Scientist: The target is antibiotic biosynthesis monooxygenase from Flavobacteriales, possibly a single domain: MLDALIVRVVRLTFSPDKVAAFDALYGRFESRIQAQPGCRMVRAMKVSDHPCQRATLSFWETQEDLDTYRKSALFAEVWPAAKALFAAPPEAQSYELNGDVPGAIFGA

The starting nanobody, numbered sequentially rather than by an antibody scheme, is: QVQLVESGGSLVQPGGSLRLSCAASGRSFSDYDMGWFRQAPGKEREFVAAISSFRGTTNYADSAKGRFTLSRDNTKNTVYLQMNSLKPDDTAVYYCAADLEGFSNRRSSDYDYWGQGTQVTVSS

Co-folded model of the target and the binder:
Amino acid sequence: MLDALIVRVVRLTFSPDKVAAFDALYGRFESRIQAQPGCRMVRAMKVSDHPCQRATLSFWETQEDLDTYRKSALFAEVWPAAKALFAAPPEAQSYELNGDVPGAIFGA
Amino acid sequence: QVQLVESGGSLVQPGGSLRLSCAASGRSFSDYDMGWFRQAPGKEREFVAAISSFRGTTNYADSAKGRFTLSRDNTKNTVYLQMNSLKPDDTAVYYCAADLEGFSNRRSSDYDYWGQGTQVTVSS
């Protein structure tokens, strides 16, 4: 049996004067994160009614692919830069997707 | 990569004190959450204490609360575990660990980098 896709949600909180800096930082790194082995998609999201909060949503072919990204030089560059902007501790959760996701979602 | 080296483990009598150190080499020590775990013979590795890179918040296992104090010195790239009121049940190999992400600090699987360990023995 193939392993389930891994969905990772990271939730981030910023002070009002730092949230635009995060948006710019994420914009500089998104395509490089998307290019990581096993990454099917990565997106930043605004949190409804919470203008100083962001989340990232990413899909990974395997847990090993996500773990490899977390140990990569790219992650070691982007994550500390993001952490310097946080107003609260980050939160993250990984999920094993129940069933496959139609390719049209990733190709949109 | 970050490399971790523990030191300070020794033989100590019950009720005694001991200070463990974990020296880090590699880049950006201040960006890492740091933790201590221990493993006694015949037992699974268990969480002892962690200190966050975000504002230095500490978290202790119930067995360590009130007796152990974790601190970090970013100028020396070192974390310290001060252990007081030691008991025979504290006998174990103590491991230092580091995690760049900093989300959950209590599970060993959350830590990517590990030292070789230092032996603490509490015996009369």

Colleague: All structures and outcomes here are computed, not measured.

Scientist: The first trial changes the binder's Ser53 to Tyr and Asp99 to Asn. Ser53 hydrogen-bonds to the target's Lys83, and Asp99 forms a salt bridge with its Arg70. Does this reduce predicted binding?

Colleague: No, it increases it, and both edits carry forward. Tyr53 lies against Lys83, while Asn99 has no stable contact. The ring may suit lysine's hydrocarbon stem, but this trial cannot separate the edits.

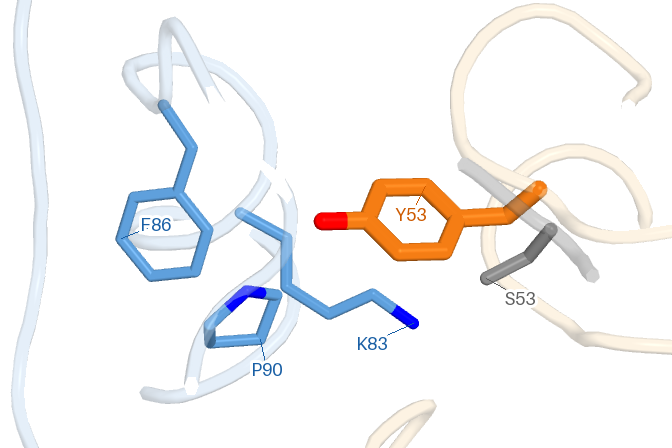
Ser53 to Tyr near the target's Lys83, with the old side chain gray, the new one orange and target residues blue. In every panel, a dashed line is a polar contact in that particular model; the description keeps to bonds found in a majority of the models.

Scientist: The binder's Glu101, in CDR3, touches the target's Phe75, pairs with Arg70 and hydrogen-bonds through its backbone to Trp79. Does modelled binding survive Glu101 to Ile intact?

Colleague: No, it weakens sharply, and no reliable pose emerges. Isoleucine probably cannot replace an acid beside arginine.

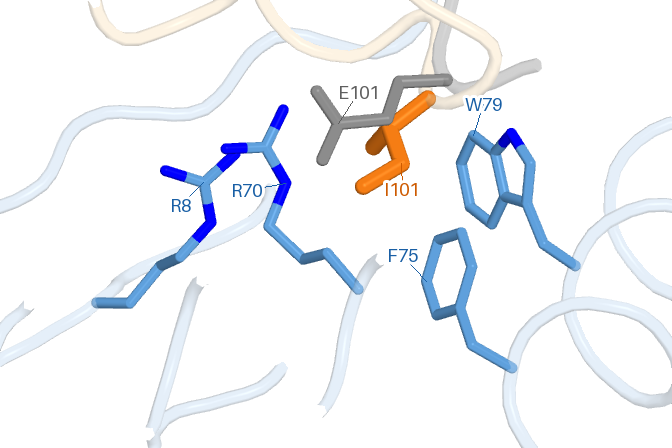
Glu101 to Ile, with the target's Arg8, Arg70, Phe75 and Trp79.

Scientist: What consequence does Glu101 to Phe have at that same site?

Colleague: Predicted binding becomes weaker, again with an uncertain pose. Aromatic neighbors apparently don't make up for losing the charge.

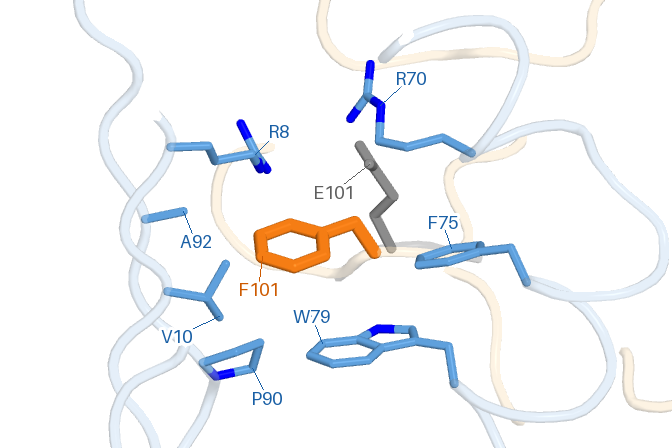
Glu101 to Phe, with the target's Arg70, Phe75 and Trp79.

Scientist: In CDR1, the binder's Asp31 hydrogen-bonds through its backbone to the target's Lys83. Say whether Asp31 to Asn raises predicted binding.

Colleague: It doesn't; binding is about flat, so Asp31 stays. The bond persists, presumably because it doesn't need the side chain's charge.

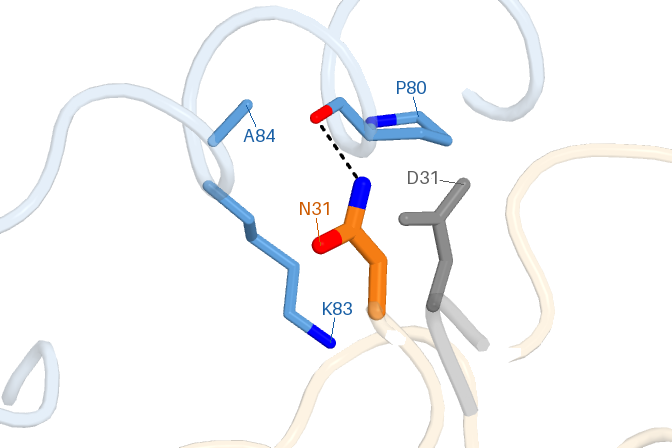
Asp31 to Asn, with the target's Pro80, Lys83 and Ala84.

Scientist: The binder's Leu100 touches the target's Ala76 and bonds through its backbone to Lys83. How does Leu100 to Tyr, with Glu101 to Phe removing the Arg70 salt bridge, compare with the best design so far?

Colleague: It probably underperforms badly, and the model cannot place it reliably. The drop exceeds that for Phe101 alone, suggesting tyrosine fits poorly against the target's helix.

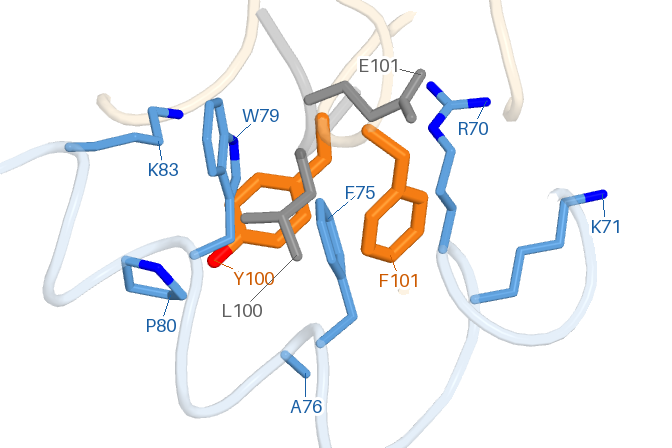
Leu100 to Tyr and Glu101 to Phe, with the target's Arg70, Phe75, Ala76 and Trp79.

Scientist: Do Tyr53 to Ala and Leu100 to Asn, replacing binder residues that rest on the target's Lys83 and Ala76 respectively, reduce predicted binding?

Colleague: Yes, greatly, leaving no trustworthy pose. Both remove nonpolar surface, a plausible cause, though their shares are unknown.

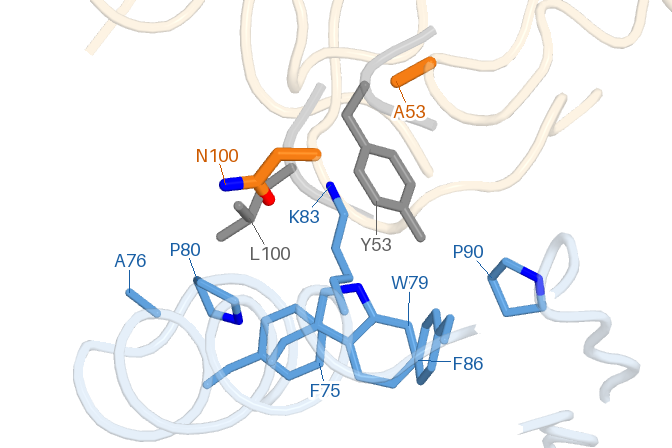
Tyr53 to Ala and Leu100 to Asn, with the target's Ala76 and Lys83.

Scientist: Back at the binder's backbone bond to the target's Lys83, does modelled binding survive Asp31 to Trp?

Colleague: Yes, essentially intact, and Asp31 remains. Tryptophan keeps the bond and adds packing on the target's Pro80, Lys83 and Ala84, to no clear benefit. This position seems tolerant.

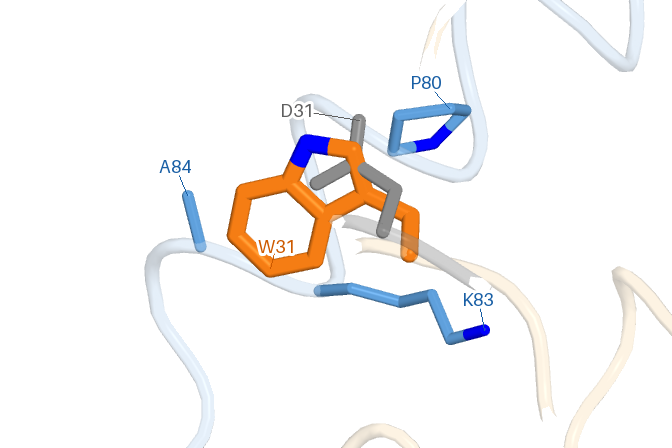
Asp31 to Trp, with the target's Pro80, Lys83 and Ala84.

Scientist: In CDR2, the binder's Phe54 covers the target's Ala87, Ala88 and Pro89. What does Phe54 to Gln do?

Colleague: Predicted binding becomes weaker. Glutamine finds no lasting contact, probably because this nonpolar loop suits a ring better than an amide.

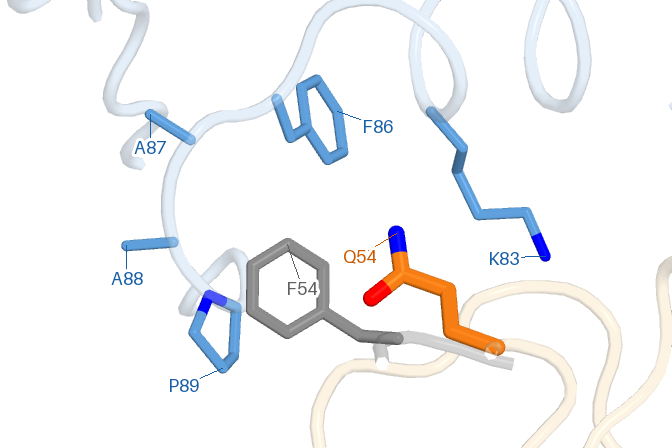
Phe54 to Gln, with the target's Ala87, Ala88 and Pro89.

Scientist: The binder's Tyr53 leans on the target's Lys83, and its Phe103 contacts Val10, Trp79, Pro90, Glu91 and Ala92. Say whether Tyr53 to Ser with Phe103 to Thr raises predicted binding.

Colleague: It does, and both edits are kept. Ser53 hydrogen-bonds to Lys83 again. Thr103 retains the last three contacts and hydrogen-bonds to the target's Arg8. The binder's Glu101 now pairs with Arg8, and its Asp112 with Arg70. A small polar residue may permit this arrangement, though the edits came together.

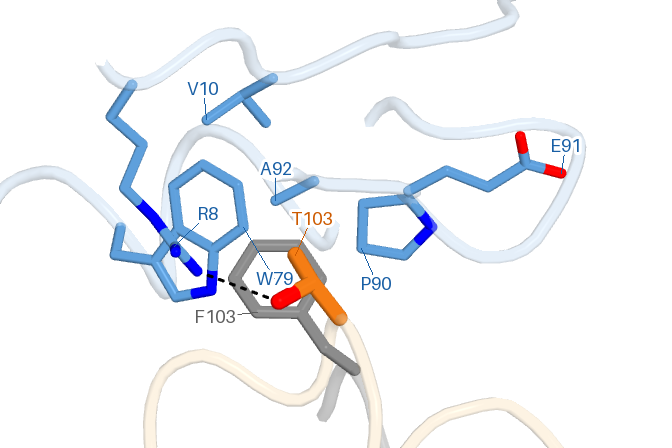
Phe103 to Thr, with the target's Arg8, Pro90, Glu91 and Ala92.

Scientist: Evaluate Thr103 to Asp, at the binder's hydrogen bond to the target's Arg8.

Colleague: It probably falls far below the best design so far. Asp103 forms a salt bridge with Arg8 and keeps the packing, so the contacts don't explain the loss. Another acid near the binder's Glu101 and the target's Glu91 may be costly.

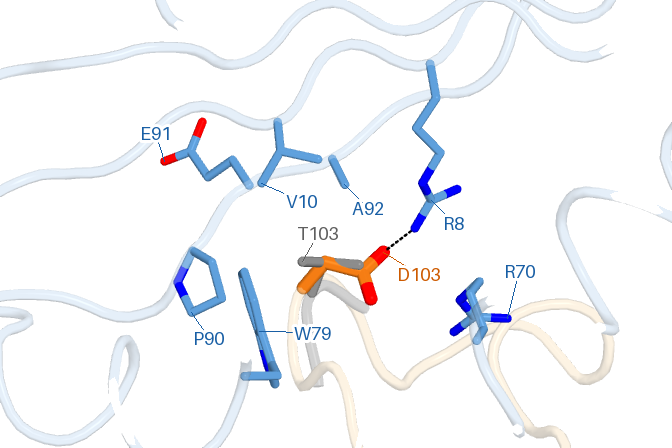
Thr103 to Asp, with the target's Arg8, Arg70 and Glu91.

Scientist: The binder's Gly102 only grazes the target's Pro90, while Thr103 bonds to Arg8. Do Gly102 to Thr and Thr103 to Phe reduce predicted binding?

Colleague: Yes, substantially. Thr102 meets the target's Lys83 and Phe103 regains Val10 and Trp79, but position 103 no longer bonds to Arg8. The binder's Glu101 loses its backbone bond to Trp79, and Asp112 its salt bridge. Either edit could be distorting the loop.

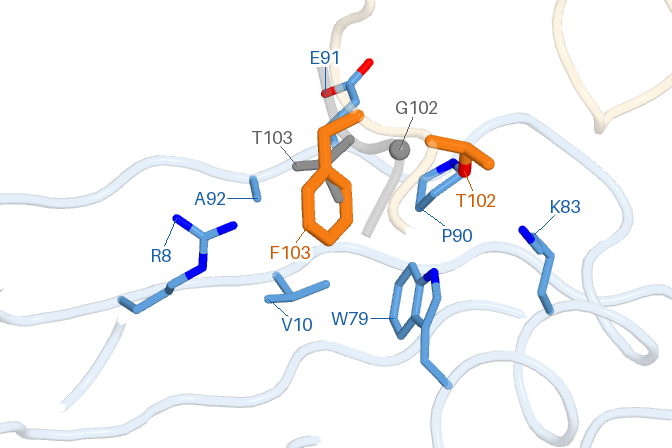
Gly102 to Thr and Thr103 to Phe, with the target's Arg8, Trp79, Lys83 and Pro90.

Scientist: The binder's Arg55 hydrogen-bonds to the backbone of the target's Ala87, and Glu101 pairs with Arg8. Does modelled binding survive Arg55 to Gly with Glu101 to Phe?

Colleague: No, it weakens severely, with no dependable pose. Losing the acid probably hurts again; Arg55's part isn't isolated.

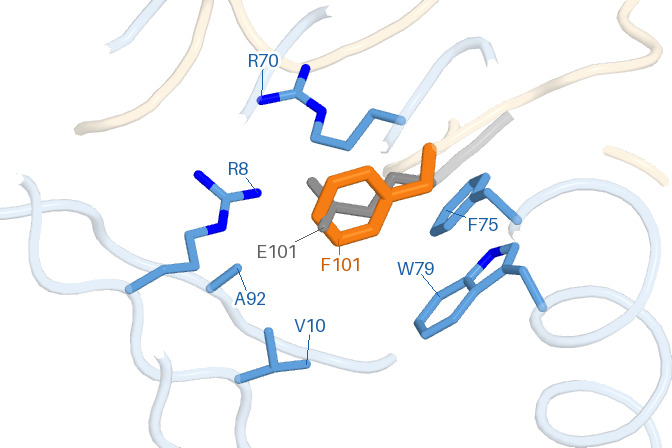
Glu101 to Phe, with the target's Arg8, Arg70 and Trp79.

Scientist: The binder's Asp31 touches the target's Pro80 and Leu100 touches Phe75 and Ala76. Both backbones bond to Lys83, and Leu100's also to Trp79. What follows from Asp31 to Asn with Leu100 to Phe?

Colleague: Predicted binding becomes much weaker. Asn31 keeps its bond but leaves Pro80. Phe100 extends its packing to Trp79 and Pro80, yet loses both backbone bonds. Since Asn31 was neutral earlier, the ring is the likelier cause, perhaps displacing the backbone.

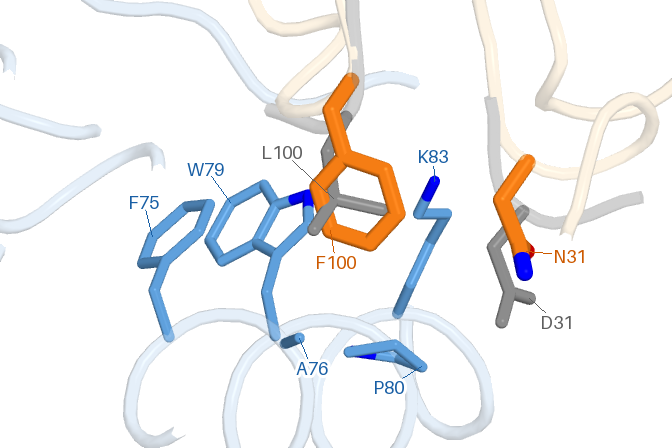
Asp31 to Asn and Leu100 to Phe, with the target's Phe75, Trp79, Pro80 and Lys83.

Scientist: The binder's Ser53 currently hydrogen-bonds to the target's Lys83. Say whether Ser53 to Tyr alone raises predicted binding.

Colleague: It does, and it carries forward. Tyr53 packs against both Lys83 and Pro90, which apparently outweighs serine's bond. That also suggests Thr103 drove the gain when it arrived with Ser53.

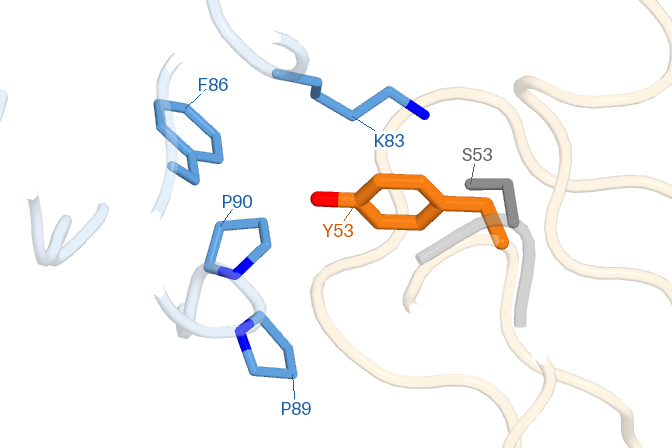
Ser53 to Tyr, with the target's Lys83 and Pro90.

Scientist: The binder's Tyr53 has those two contacts, and Leu100 now lies on the target's Phe75, Ala76 and Pro80. How do Tyr53 to Phe and Leu100 to Ile compare with the best design so far?

Colleague: They probably underperform it. Phe53 keeps both contacts. Ile100 keeps the backbone bond to Lys83 but packs only on Phe75, and the binder's Asp112 loses its salt bridge. Isoleucine's branching may fit poorly, though the missing hydroxyl could also matter.

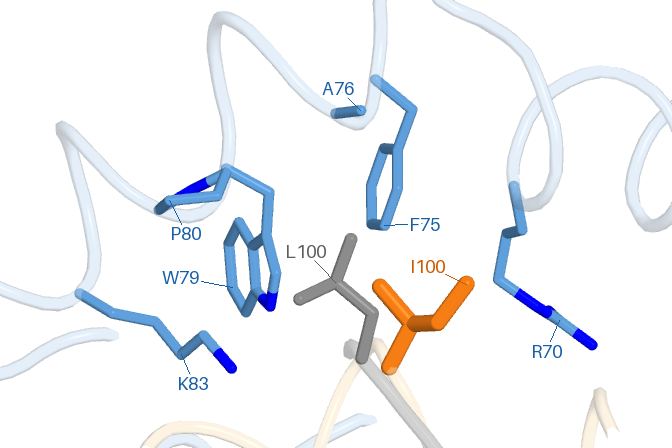
Leu100 to Ile, with the target's Phe75, Ala76 and Pro80.

Scientist: The binder's Glu101 and Thr103 both engage the target's Arg8. Do Glu101 to Phe and Thr103 to Asp reduce predicted binding?

Colleague: Yes, they do. Phe101 contacts the target's Val10, Phe75, Trp79, Pro90 and Ala92, and Asp103 touches Pro90 and Glu91. Neither bonds to Arg8, so relocating the acid seems not to replace the original pairing.

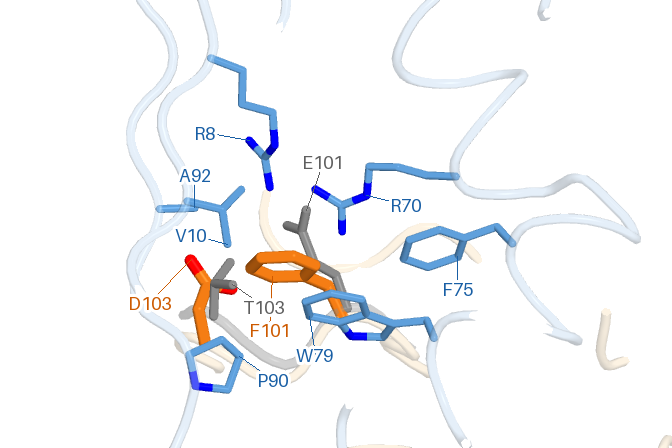
Glu101 to Phe and Thr103 to Asp, with the target's Arg8, Val10, Trp79 and Pro90.

Scientist: Which design comes out best overall?

Colleague: The one carrying Ser53 to Tyr, Asp99 to Asn and Phe103 to Thr: QVQLVESGGSLVQPGGSLRLSCAASGRSFSDYDMGWFRQAPGKEREFVAAISYFRGTTNYADSAKGRFTLSRDNTKNTVYLQMNSLKPDDTAVYYCAANLEGTSNRRSSDYDYWGQGTQVTVSS

It is predicted to bind far better than the start, with moderate confidence in the interface.

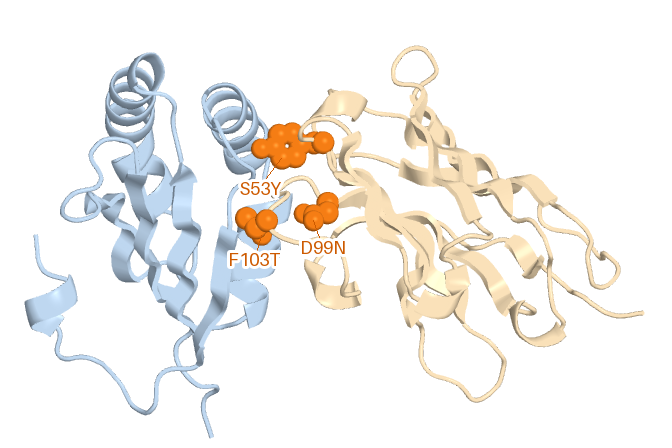
The final complex, with the target pale blue, the binder pale orange and side chains that differ from the start as orange spheres.

Scientist: What does this target want from a binder?

Colleague: The predictions favor rings at binder positions 53 and 54: tyrosine against the target's Lys83 and Pro90, and phenylalanine over Ala87 to Pro89. In CDR3, they favor leucine at 100 against the helix, with its backbone bonded to Lys83, then glutamate at 101 and small, neutral threonine at 103, both engaging Arg8. The binder's Asp112 pairs with the target's Arg70, while position 31 tolerates different side chains.

They disfavor hydrophobic replacements at 101, an acid at 103 and glutamine at 54. Every design replacing Leu100 also fares worse, though always alongside another edit. Extra contacts alone don't ensure stronger predicted binding.